Tuning a minibinder against a Flammeovirga DUF1569 protein

The starting design is a helical minibinder of 76 residues, lying across a largely hydrophobic helix and the neighbouring loops of its target, a DUF1569 domain-containing protein from Flammeovirga.

Target: MEIIDLVNQLSHYNKPNILLKKKSKVSAVGVDWHLYHSILSINKICEALLISNPNLFMSHFNIKWWIIKMIKKFPRGKAKAPKYVTNFGTIDQVIVDMEIEKSYQLLIDIDQLSTKHYFKHFVFGDLPLNDAKKLMMIHTQHHIDIIEDIIRN

Starting design: MYSFDDLSDDEKEDAIEILDDYFDDYGFSGSFDEEELEEFFELFSKYVSGEISKSEFIDELANNGLFPYAKIFLRQ

Structure prediction before any mutation:
Amino acid sequence: MEIIDLVNQLSHYNKPNILLKKKSKVSAVGVDWHLYHSILSINKICEALLISNPNLFMSHFNIKWWIIKMIKKFPRGKAKAPKYVTNFGTIDQVIVDMEIEKSYQLLIDIDQLSTKHYFKHFVFGDLPLNDAKKLMMIHTQHHIDIIEDIIRN
Amino acid sequence: MYSFDDLSDDEKEDAIEILDDYFDDYGFSGSFDEEELEEFFELFSKYVSGEISKSEFIDELANNGLFPYAKIFLRQ
Repeated sequence: MEIIDLVNQLSHYNKPNILLKKKSKVSAVGVDWHLYHSILSINKICEALLISNPNLFMSHFNIKWWIIKMIKKFPRGKAKAPKYVTNFGTIDQVIVDMEIEKSYQLLIDIDQLSTKHYFKHFVFGDLPLNDAKKLMMIHTQHHIDIIEDIIRN
Repeated sequence: MYSFDDLSDDEKEDAIEILDDYFDDYGFSGSFDEEELEEFFELFSKYVSGEISKSEFIDELANNGLFPYAKIFLRQ
């Protein structure tokens, strides 16, 4: 499975009746948040890869990333990430479509990069191209699984 | 690949933190202690290296009193 397949799957959730769905037992935020957060995260990682200087990449071992990479899932525990502020306006179908269209081009653009282009993750450190792709896969699948739990009858 | 003894104290704390987050997802209370972490790390390293299969890894976790942690891997 490739990142593009997950973006196509995210695109399937971009419908007004699905975007509005919430299930507090599953997540404090709704489908719209998970979808938009996922696509923004893909795009931010791709943009960081594209502007990175591969000569500045510093490889190092990170035990948390190693465990996540081997398990191939993020845990769903209480958020340790910064609280997302939602006062930047609404998340609607048009805004999501614009970010999805950006993703398609960015994913093409990163195919040209060398293996030492990197994404600086504040927890995991510098992730080279292949690990950044794995992060995008694992992180996006995590939120897709949450979306599916929200929409499941 | 590092051995367990090569991990710094900070690395051990980070490993406990992330494994505890998975443990919480399955509704288990408690935390890895260092002894449990050592046993888990040794088995997990063998699994990652291909020395043992996934099913062997799960069985060894259960046999060593680490069965709650085996649930992380049972339905993959």

The binder's first helix covers target K64, I67 and I68, and reaches the K73 to R76 loop through Y22 and D25. Its second helix meets target W66 and M70, its fourth meets target I71, and its N-terminus rests on target F61. All structures and outcomes here are model predictions, untested by experiment. Each mutant is compared with the parent, meaning the best design so far, and substitutions always refer to the binder.

The first mutant is Y2I+L37F. Y2 lies against target F61, while L37 has no stable partner on the target. The pair is predicted to boost binding greatly and becomes the parent. I2 reaches target W66 as well as F61, and binder F41 picks up target I63. F37 makes no lasting contact, so improved packing at position 2 is a plausible cause, though the two are not separated.

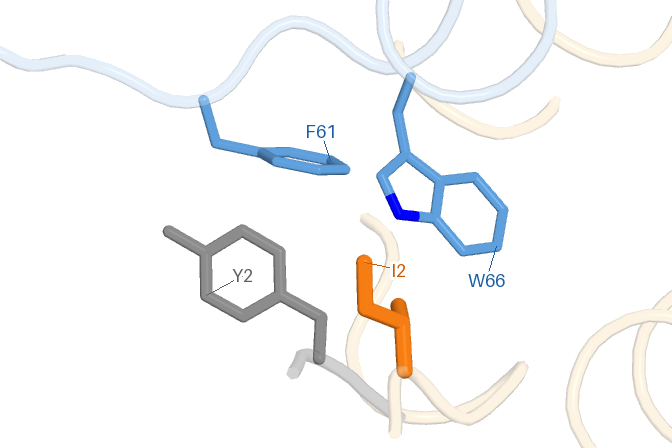
Y2I beside target F61 and W66, with the old side chain gray, the new one orange and target residues blue. Each close-up shows one of several predicted models, with close polar atoms joined by dashes; the discussion ignores those that don't recur across predictions.

I2Y+D25A restores the tyrosine and removes an aspartate that touches target P75 and hydrogen bonds to the backbone of R76 and G77. The predicted effect is strongly negative. Y2 misses target W66, and A25 keeps only P75. Alanine has no side-chain oxygen to hold the loop backbone, which probably contributes.

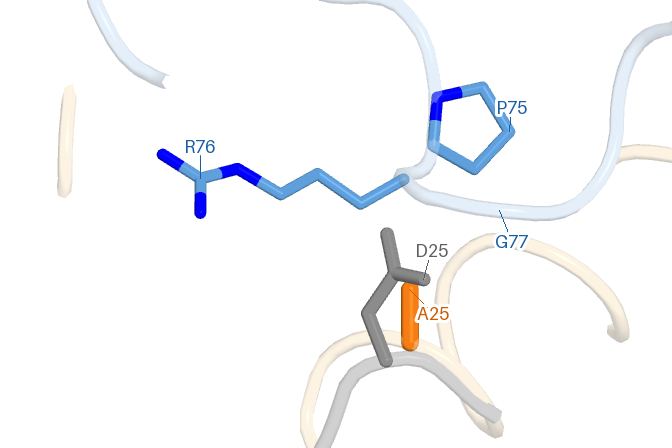
D25A with target P75, R76 and G77.

In L7V+L19F, L7 grazes target I63 and L19 sits on I67. Predicted binding is essentially unchanged, so the parent stays. V7 settles against target I63 and F19 extends to I71, but the extra contact brings no evident gain.

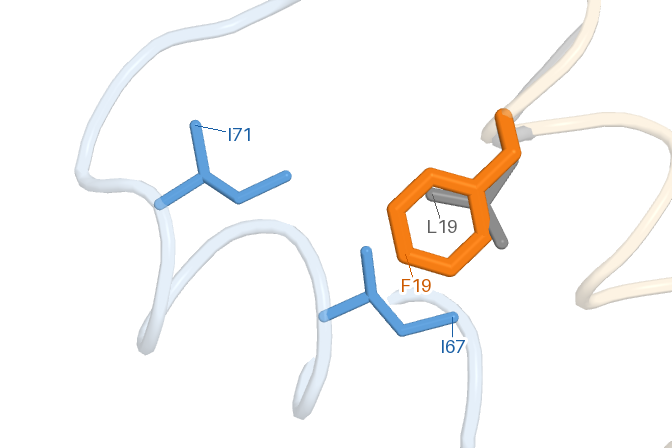
L19F with target I67 and I71.

I2F+D14M+V48K alters the residues facing target F61 and W66 (I2), K64 (D14), and W66 and M70 (V48). It is predicted to diminish binding sharply. F2 and M14 both add target I63, but K48 loses its hold on the target. Putting a charge where valine covered a hydrophobic patch is a likely cost, as is removing an acid beside target K64.

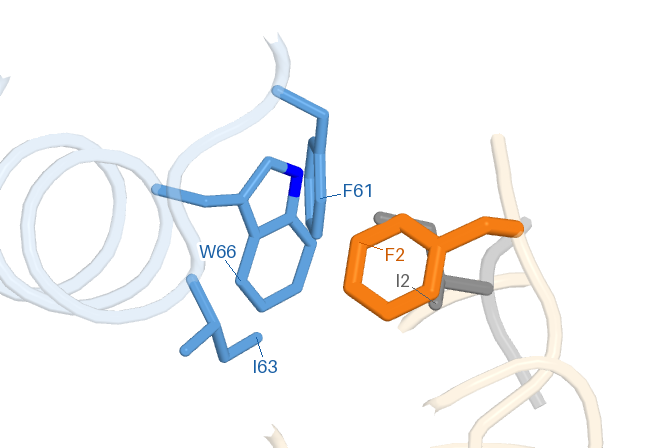
I2F with target F61, I63 and W66.

Next comes Y22L+F44A+K71D. Y22 spans target I71 and K73 to P75, hydrogen bonding to the K73 backbone. F44 covers target W66, M70 and I71, and binder K71 has no regular contact. The predicted effect is positive, and all three are carried forward. L22 keeps the tyrosine's neighbours without its hydrogen bond, A44 retains target W66 and M70, and D71 stays uninvolved. Binder F40 now reaches target M70, and D14 replaces E17 in the salt bridge to target K64. Smaller side chains may let the helices seat differently.

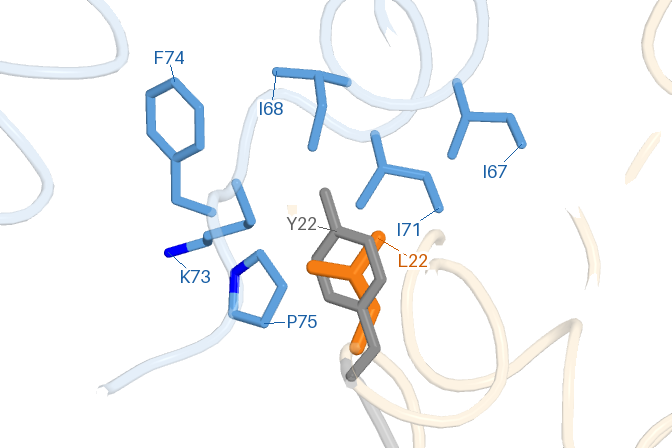
Y22L with target I67, I68, I71 and K73 to P75.

With I18V+Y47K+F73E, the outgoing I18 touches target K64, Y47 brushes M70, and F73 covers M70 and I71. Here the predicted effect is heavily negative. V18 adds target I67 and K47 meets M70, but E73 hardly reaches the target, and binder F40 and I72 lose contacts. A carboxylate is probably a poor stand-in for a ring on this nonpolar surface.

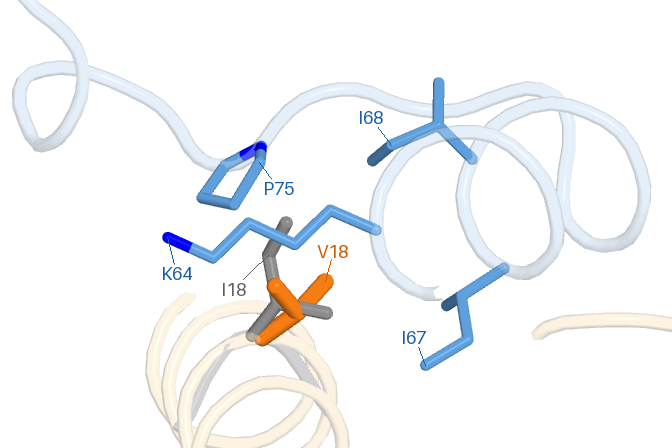
I18V with target K64, I67, I68 and P75.

L19K+F41Y+I72R replaces side chains resting on target I67 (L19), I63 and W66 (F41), and I71 (I72). The mutant is predicted to diminish binding severely, and the model cannot place it reliably. There are no contacts to interpret, but the new charges facing isoleucines are natural suspects.

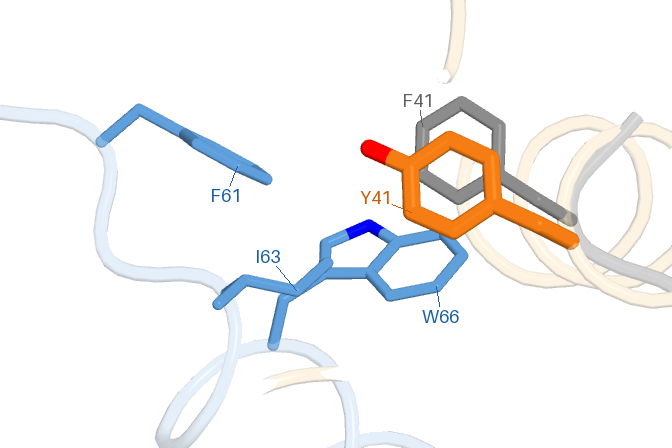
F41Y overlaid on the parent's pose, with target F61, I63 and W66.

I2L+L7V+L22M keeps everything hydrophobic. In the parent, I2 meets target F61, L7 meets I63, and L22 bridges I71 and the K73 to P75 stretch. A large negative effect is predicted. L2 stays on target F61 and V7 shifts onto it, while M22 keeps only I71 and binder D14 leaves target K64. Since L7V appeared earlier in a neutral mutant, the lost loop packing at position 22 seems a likelier cause.

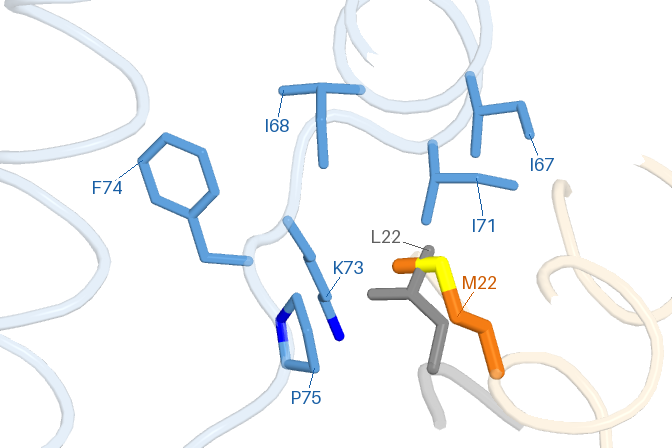
L22M with target I67, I68, I71 and K73 to P75.

In M1P+I2P+D25T, M1 has no consistent contact, I2 touches target F61, and D25 hydrogen bonds to the target R76 backbone. This combination is predicted to boost binding and takes over as parent. Both prolines lie against target F61. T25 keeps the hydrogen bond while packing on target P75 and R76, and binder Y26 gains a hydrogen bond to the target F74 backbone, although D14 loses its salt bridge. Threonine's hydroxyl and methyl may suit a loop offering both backbone and a proline ring.

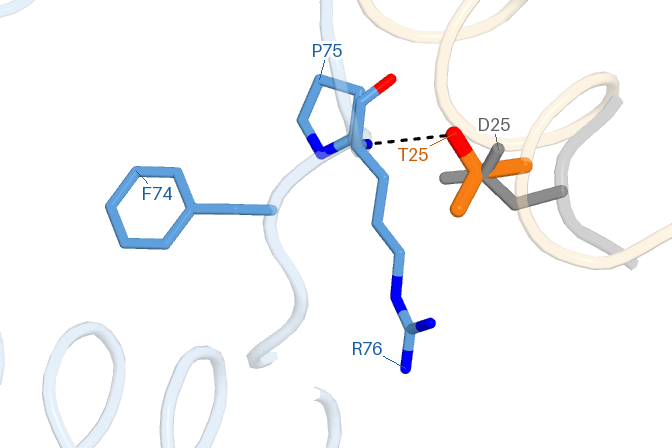
D25T with target F74, P75 and R76.

P2A+D21N+S45A changes P2 on target F61, D21 on P75 and K78, and S45 at the fringe of W66. The predicted effect is negative. A2 lets go of target F61, while N21 and A45 keep their predecessors' contacts. The missing proline packing could explain it, as could the loss of a negative charge near target K78.

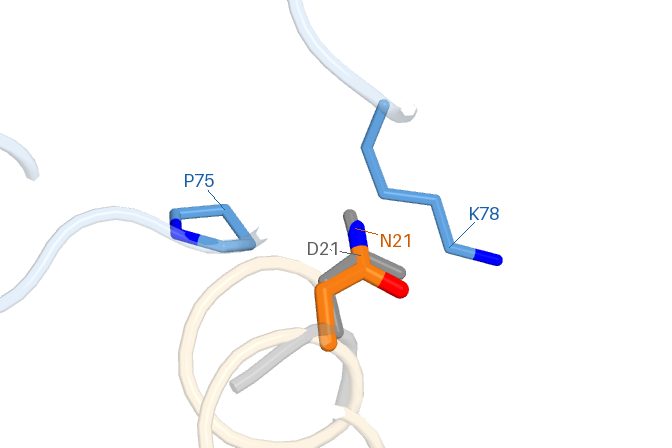
D21N with target P75 and K78.

For E11Q+F37D+A44K, E11 starts against target I63, F37 only skims it, and A44 faces W66 and M70. Binding is predicted to diminish drastically, with no trustworthy bound structure. Lysine may not fit the alanine's hydrophobic spot, and aspartate at 37 might disturb the binder's own fold.

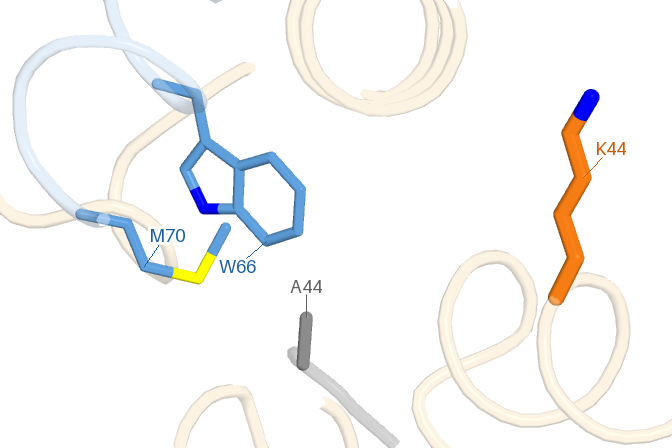
A44K overlaid on the parent's pose, with target W66 and M70.

D14A+T25D+A44L takes D14 by target K64, T25 on P75 and R76, and A44 on W66 and M70. Its predicted effect is markedly negative. A14 and L44 keep the same partners. D25 holds its hydrogen bond but loses target P75, while binder Y26 releases the loop and F40 leaves target M70. This reverses several earlier gains, consistent with threonine at 25 and a small residue at 44 being preferred.

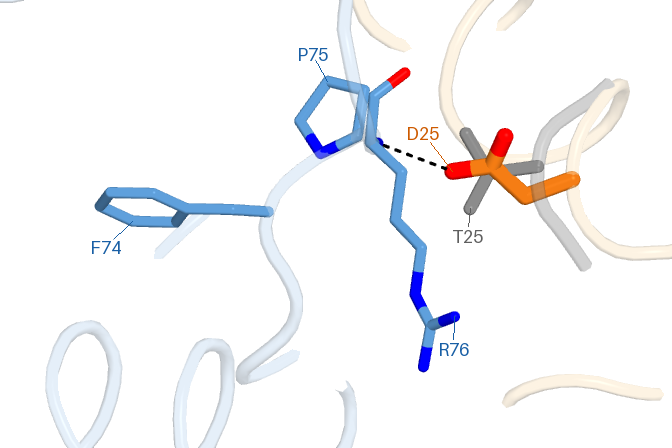
T25D with target F74, P75 and R76.

E11Y+D14E+L22H involves the residues on target I63, on K64, and on I71 and the following loop, respectively. Together they are predicted to diminish binding substantially. Y11 adds target F61 and E14 forms a salt bridge with K64, yet H22 retains only I71, and binder P1, L7 and I18 shed contacts. As with methionine, leucine's replacement fails to hold the loop, which may outweigh the salt bridge.

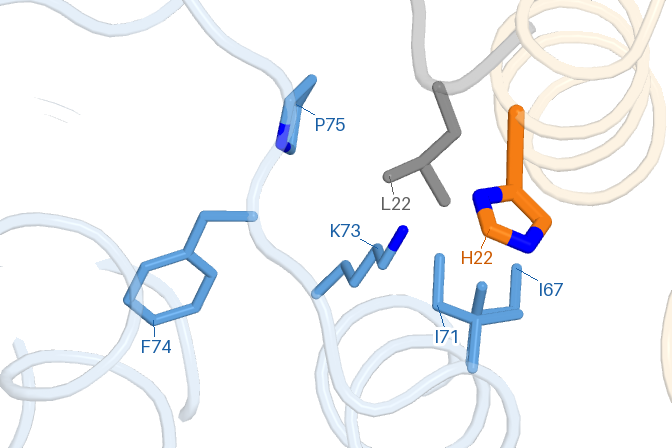
L22H with target I67, I71 and K73 to P75.

D33S+F41Y pairs a loop residue lacking steady target contact with the ring on target W66. The predicted effect is neutral, and the parent is kept. S33 remains uninvolved and Y41 still meets target W66. The hydroxyl seems tolerated, pointing to L19K or I72R as the trouble in the earlier F41Y mutant.

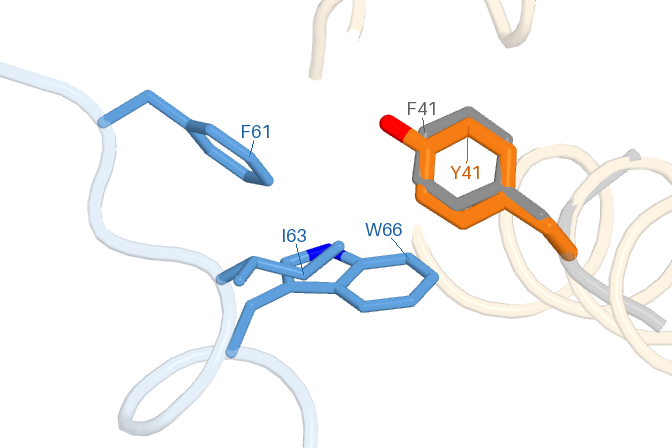
F41Y with target F61, I63 and W66.

In E11V+A15R+I18M, E11 and A15 both border target I63, and I18 lies on I67 and I68. The predicted effect is very negative, and the binder's position becomes uncertain. Arginine could crowd the space alanine occupied, but no structure confirms that.

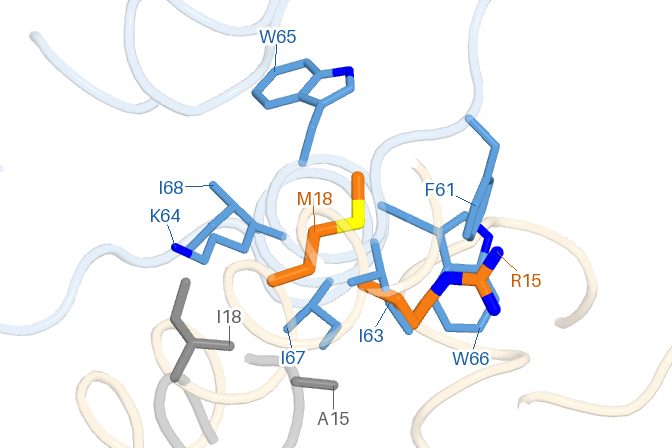
I18M and A15R overlaid on the parent's pose, with target F61 and I63 to I68.

E11V+L19I+F73K changes the partners of target I63 (E11), I67 (L19), and M70 and I71 (F73). It is predicted to diminish binding greatly, leaving no dependable arrangement to inspect. A charge at binder position 73 again accompanies a loss, though E11V is also shared with the previous mutant.

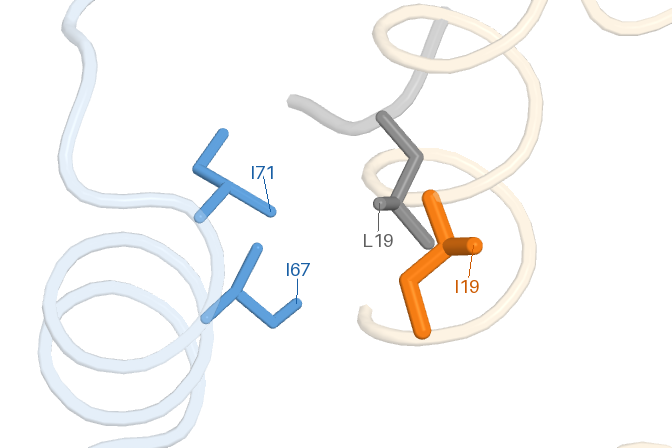
L19I with target I67 and I71.

The best design overall is the M1P+I2P+D25T mutant, which also carries L37F, Y22L, F44A and K71D. It has a confidently modelled interface and is predicted to bind far better than the start.

Final design: PPSFDDLSDDEKEDAIEILDDLFDTYGFSGSFDEEEFEEFFELASKYVSGEISKSEFIDELANNGLFPYADIFLRQ

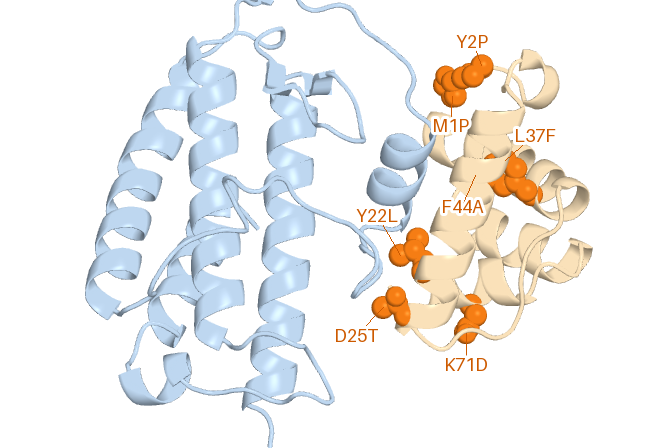
The final complex, with the target pale blue, the binder pale orange and side chains that differ from the start as orange spheres.

The predictions favor nonpolar cover for the target's hydrophobic helix: binder I18 and L19 over target I67 and I68, an aromatic at 41 on target W66, A44 and V48 over target W66 and M70, and F73 on target M70 and I71. At the target's K73 to R76 loop, they favor binder L22 for packing, with T25 and Y26 hydrogen bonding to the backbone. Prolines at the binder's N-terminus suit target F61, and acids at binder 14 and 21 are worth keeping near target K64 and K78. Because substitutions came in groups, these preferences are inferences. The predictions argue against charges at binder 19, 44, 48, 72 and 73, bulk at 15 or 44, and methionine or histidine at 22.